# Tuning a minibinder against a Bacillota DNA-packaging protein

The target is a DNA-packaging protein from Bacillota.

Target sequence: MAVTAEYLAKLRRAVRRGENAEVDAELTDIIEECRLDLIGLGVLESKANDEADALILGAIRCFVRWKFGLNNDEAAVNREDYMTMRDEIRKKVAYCTSATE

Starting binder: MKISENYDFELLKGMSLKEAKEIFKELAPLLKKFLKKRGLTVIDENDEYNNEFYIDGPGFHQSVSLRSNGTIRYGNKPVKSVEELFKKIDED

All structures and binding effects here are computed estimates that only experiments could confirm.

## Trial 1

Applied to the starting binder, our first reference, E45->W is predicted to be very detrimental to binding. This loop glutamate forms salt bridges with target R13 and R61, whereas the variant cannot be docked reliably. A nonpolar side chain may be ill suited to these charged surroundings.

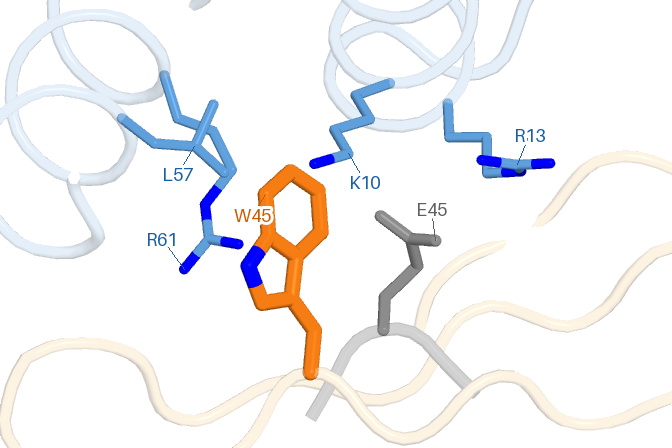
E45->W, with the old side chain in gray, the new in orange, and target K10, R13, L57 and R61 in blue. Dashes in these pictures mark polar contacts in a single prediction; only those that persist from model to model count as bonds in the text.

## Trial 2

After I43->Q/R73->W, predicted binding improves greatly, making this the reference. On strand 1, glutamine keeps isoleucine's contact with target R13 and adds a hydrogen bond to it. On strand 4, an arginine that grazed target E74 becomes a ring lying against hydrophobic target V77.

The binder also shifts: its N50 gains hydrogen bonds to target R61 and the A54 backbone, while its E45 loses its salt bridges. Neither substitution can be credited alone.

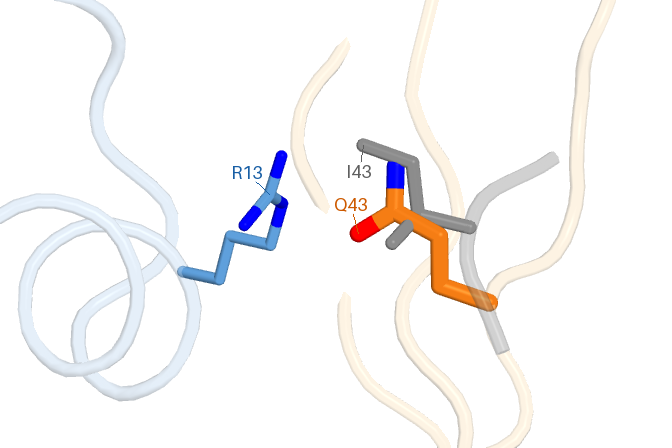
I43->Q beside target R13.

## Trial 3

With Y49->K, the modelled complex seems much more loosely bound. The loop tyrosine rests against target A54, L55 and E88, while the lysine variant has no dependable placement. That partly nonpolar patch probably suits a ring better than a flexible, charged chain.

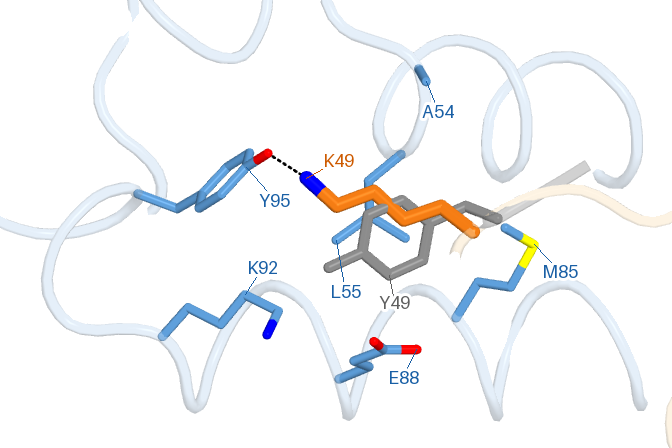
Y49->K with target A54, L55, M85 and E88.

## Trial 4

Y49->E is predicted to harm binding severely. Glutamate still reaches target L55 but loses A54 and E88, and binder E52 gives up its salt bridge to target R61. Since either charge fares badly, the missing tyrosine surface is a likely cause.

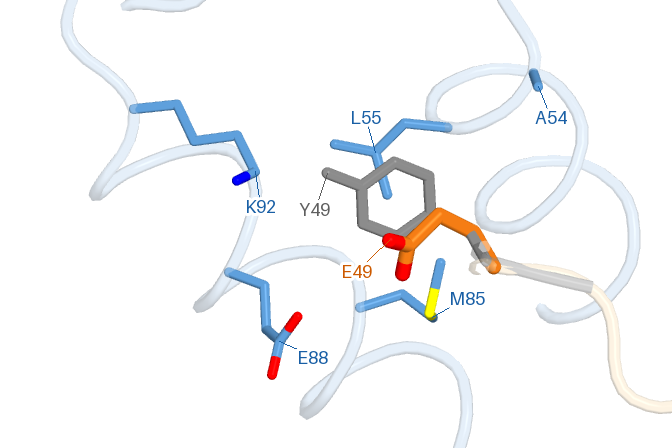
Y49->E near target A54, L55 and E88.

## Trial 5

Computed binding after R67->Q/S68->Y deteriorates sharply. In the reference, R67 on strand 3 pairs with target E74 and D81 and also contacts V77 and N78, while binder loop residue S68 hydrogen-bonds to D81. The variant's position is uncertain, and either substitution could be responsible.

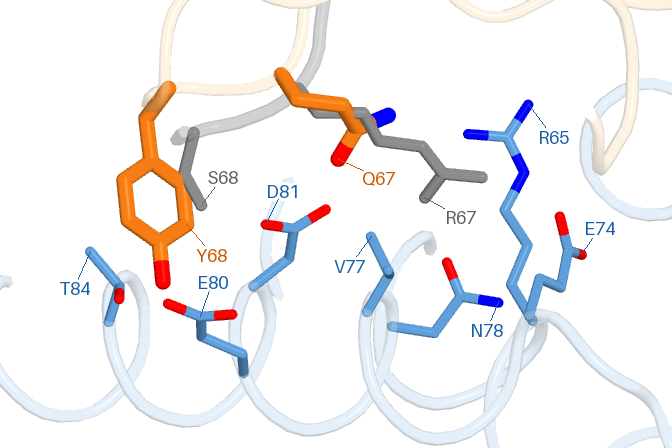
R67->Q/S68->Y laid onto the reference pose, with target R65, E74, V77, N78 and D81.

## Trial 6

With Y49->D, the predicted complex seems far looser. Like glutamate, aspartate retains only target L55 among the tyrosine's partners, and binder Q43 no longer rests against target R13. A short, charged side chain appears unable to replace the ring.

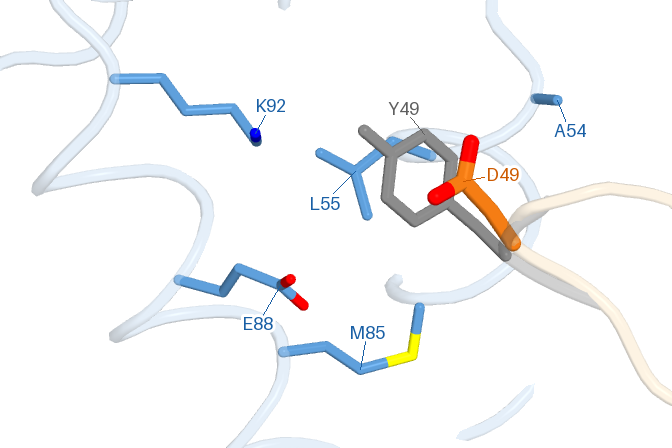
Y49->D beside target A54, L55 and E88.

## Trial 7

Applied to the reference, Q62->W is predicted to be strongly detrimental. This strand 3 glutamine only brushes target R16, yet the variant finds no convincing binding arrangement. The contacts do not explain so large a loss.

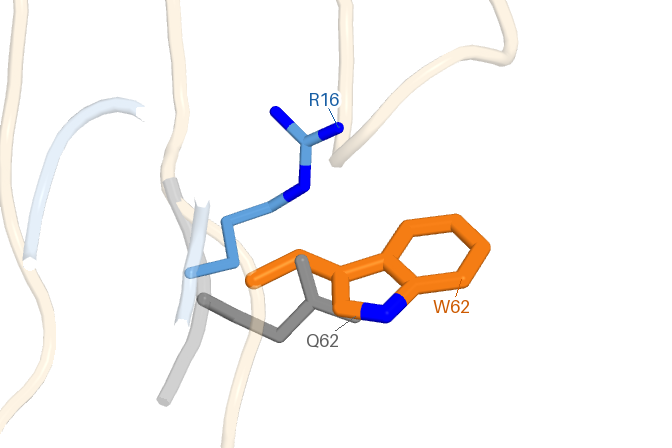
Q62->W laid onto the reference pose, beside target R16.

## Trial 8

Modelled binding after E52->R deteriorates greatly. The strand 2 glutamate forms salt bridges with target R61 and R65. Arginine instead brings a positive charge close to R65, although it reaches target E74 and N78. The binder shifts, and its Q43 lets go of target R13. The new contacts apparently cannot replace an acid facing these arginines.

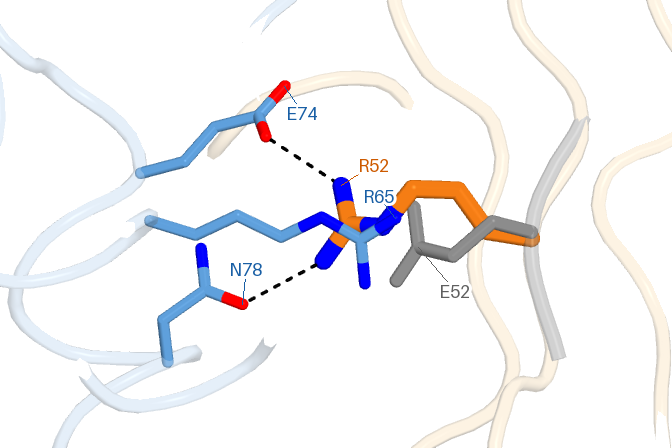
E52->R with target R65, E74 and N78, the old binder laid onto the new pose.

## Trial 9

With Y49->L/E52->L, the computed complex seems much more weakly bound. The substitutions remove both the ring against target A54 and L55 and the charge that pairs with target R61 and R65. No reliable arrangement emerges, and their effects cannot be separated.

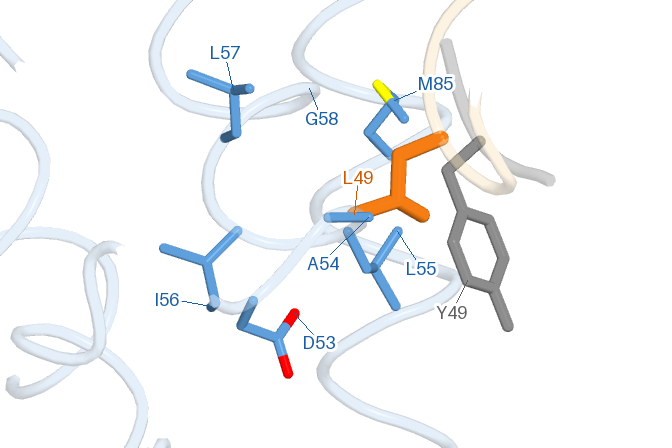
Y49->L laid onto the reference pose, near target A54, L55, G58 and M85.

## Trial 10

Y49->D/H61->N is predicted to be highly unfavorable for binding. Binder H61, on strand 3, lies along target loop residues R16, R17 and G18, but the variant's contacts cannot be established. Y49->D is already damaging alone, so this says little about asparagine.

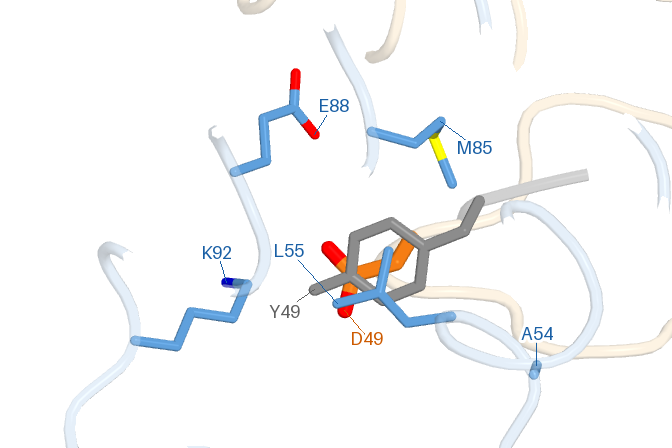
Y49->D with target A54, L55, M85 and E88.

## Trial 11

After R67->S, predicted binding improves, and the substitution joins I43->Q/R73->W in the reference. Serine only skims target V77 and D81, giving up arginine's salt bridges to target E74 and D81. However, it also removes a positive charge near target R65. Binder Y49 gains a backbone hydrogen bond to target R61, and binder W73 settles against target E74. Less repulsion and a better fit elsewhere may outweigh the lost salt bridges.

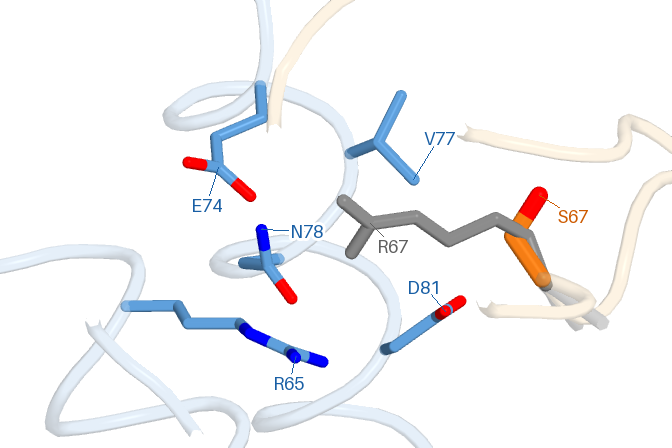
R67->S among target R65, E74, V77, N78 and D81.

## Trial 12

With N50->M, the modelled complex seems far less tightly bound. The loop asparagine hydrogen-bonds to target R61 and the backbone of target A54. Methionine touches target L57 and R61 but lacks the amide that makes those bonds, suggesting that nonpolar contact is a poor exchange here.

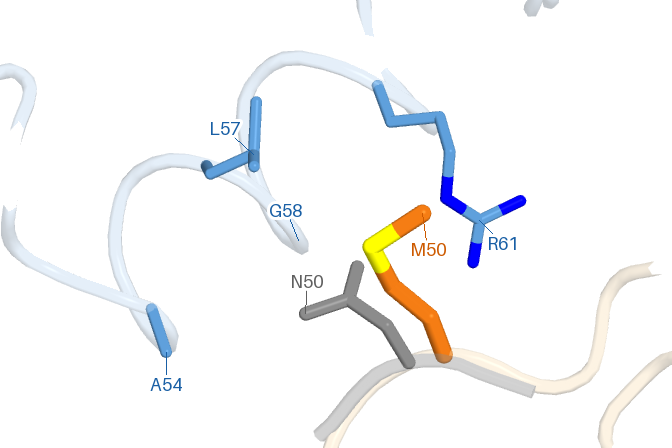
N50->M beside target A54, L57, G58 and R61.

## Trial 13

E45->V/S65->G is predicted to be very detrimental to binding. Binder E45 has no stable target contact in this reference, whereas binder S65, on strand 3, hydrogen-bonds to target R65. Glycine removes that hydroxyl and may loosen the strand, but the variant's placement is unresolved and valine could also contribute.

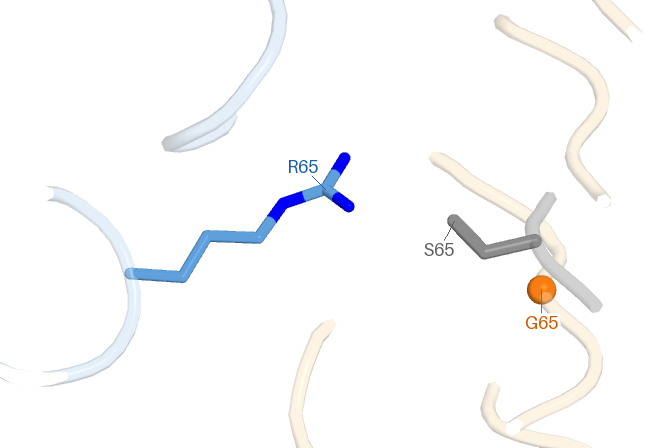
S65->G beside target R65.

## Trial 14

Expected binding after Y49->K/S68->K falls steeply. The binder loses its ring against target A54 and L55 and its hydroxyl bonded to target D81, and no trustworthy docking results. Y49->K fares badly alone, so the effect of S68->K remains unknown.

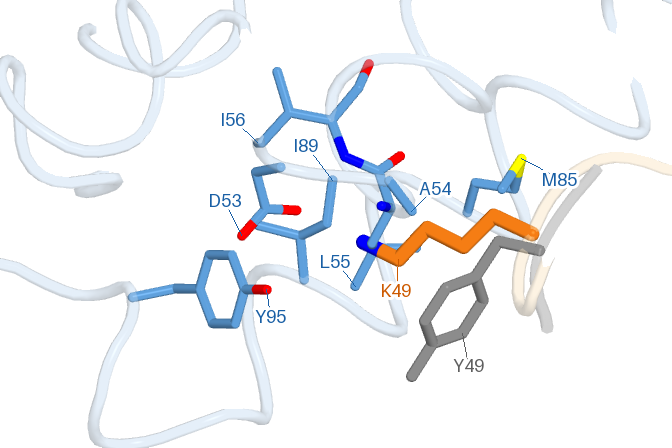
Y49->K laid onto the reference pose, near target A54, L55 and M85.

## Trial 15

With Y49->Q/H61->W, the predicted complex seems much looser. The substitutions alter separate contact sites, one at target A54 and L55 and the other along target R16 to G18. The new geometry is too uncertain to show which matters more.

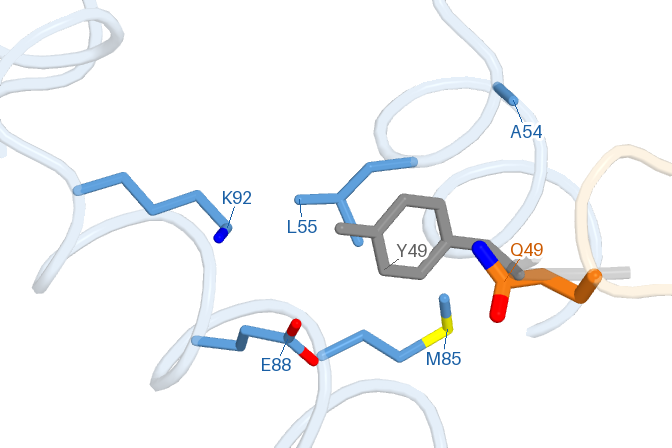
Y49->Q laid onto the reference pose, with target A54, L55, M85 and E88.

## Trial 16

N76->S is predicted to be roughly neutral for binding, so the reference keeps N76. Both side chains touch target E74 from a binder loop, suggesting that either small polar residue can serve here.

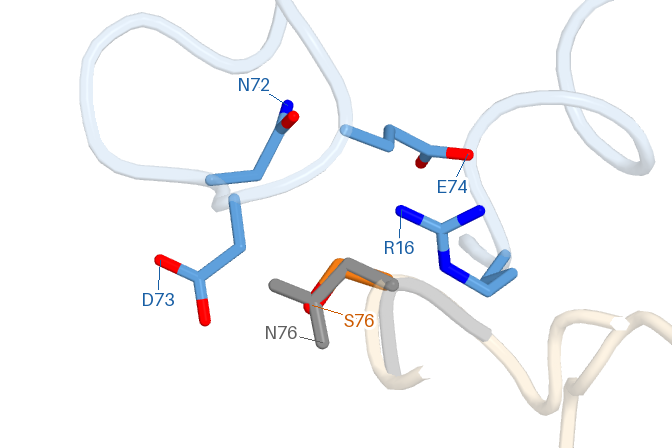
N76->S near target R16, N72, D73 and E74.

## Trial 17

Computed binding after E52->Q/H61->W worsens greatly. Glutamine trades the salt bridges to target R61 and R65 for hydrogen bonds to R65 and the target R13 backbone. Tryptophan keeps contact with target R17 and G18 but loses R16, and binder N50 loses its hydrogen bonds. The missing negative charge plausibly contributes, though it is not tested alone here.

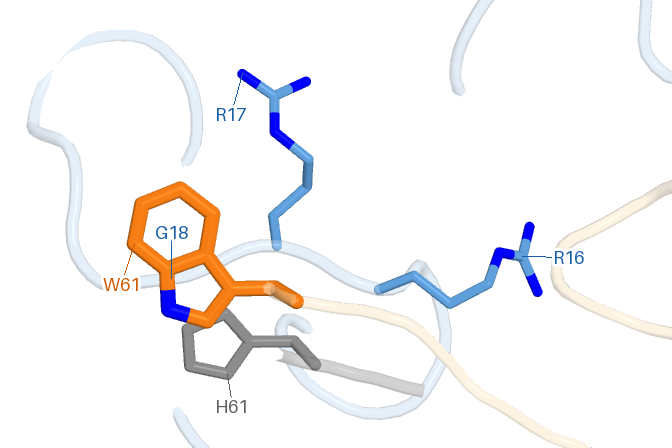
H61->W beside target R16, R17 and G18.

## Trial 18

With H61->D, the modelled complex seems far more loosely bound. Histidine lies along target R16 to G18, whereas aspartate hardly reaches target R13 and R17. Binder S65 also loses its hydrogen bond to target R65. Covering this loop seems to matter more than offering its arginines an opposite charge.

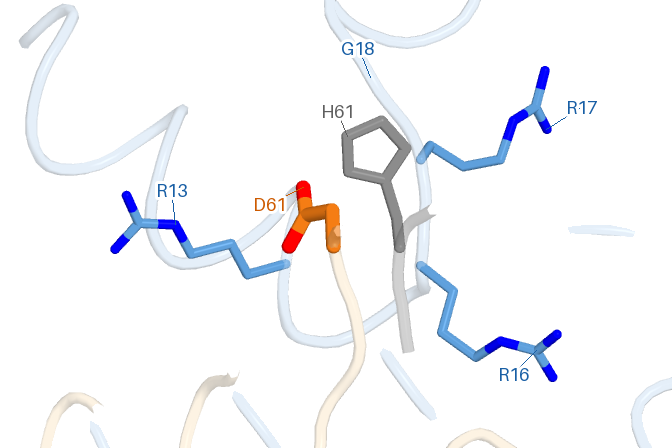
H61->D with target R13, R16, R17 and G18.

## Trial 19

Applied to the reference that now carries S67, Y49->D/H61->N is again predicted to be strongly detrimental. The rings that meet target A54 and L55 and target R16 to G18 are gone, and the variant cannot be placed with confidence. R67->S does not appear to compensate.

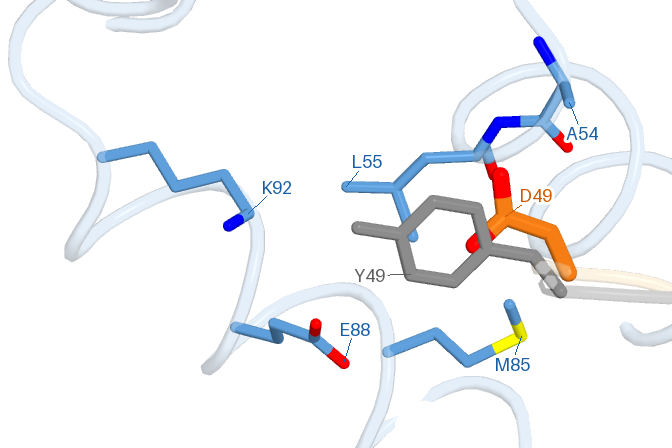
Y49->D laid onto the reference pose, near target A54, L55 and E88.

## The resulting design

The best design carries I43->Q/R73->W from trial 2 and R67->S from trial 11. It is predicted to bind far better than the starting binder, with a confidently modelled interface.

Final binder: MKISENYDFELLKGMSLKEAKEIFKELAPLLKKFLKKRGLTVQDENDEYNNEFYIDGPGFHQSVSLSSNGTIWYGNKPVKSVEELFKKIDED

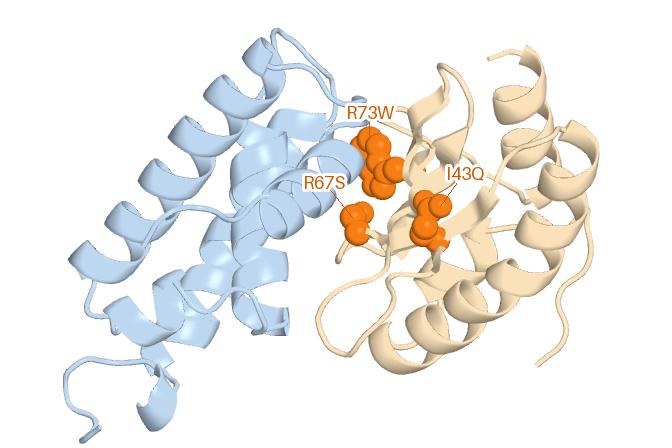
The final complex, with the target in pale blue, the binder in pale orange, and side chains that differ from the start as orange spheres.

## What this target wants from a binder

The predictions favor acidic and polar partners for target R61 and R65: a carboxylate at binder position 52, an amide at 50, and small hydroxyls at 63 and 65. Around them, binder rings cover the surface, with Y49 on target A54 and L55, H61 along target R16 to G18, and Y54 on target R13 and A14. Binder S68 adds a hydrogen bond to target D81. Support for binder Y54 and S63 comes from modelled contacts alone, and S65 and S68 are changed only alongside other positions.

The predictions also favor glutamine at binder position 43 together with tryptophan at 73, whose ring meets target E74 and V77. At binder position 67, near target R65, they prefer a small serine to arginine, while position 76 accepts asparagine or serine.

They argue against a charged residue at binder position 49, methionine at 50, a positive charge at 52, aspartate at 61, and tryptophan at 45 or 62.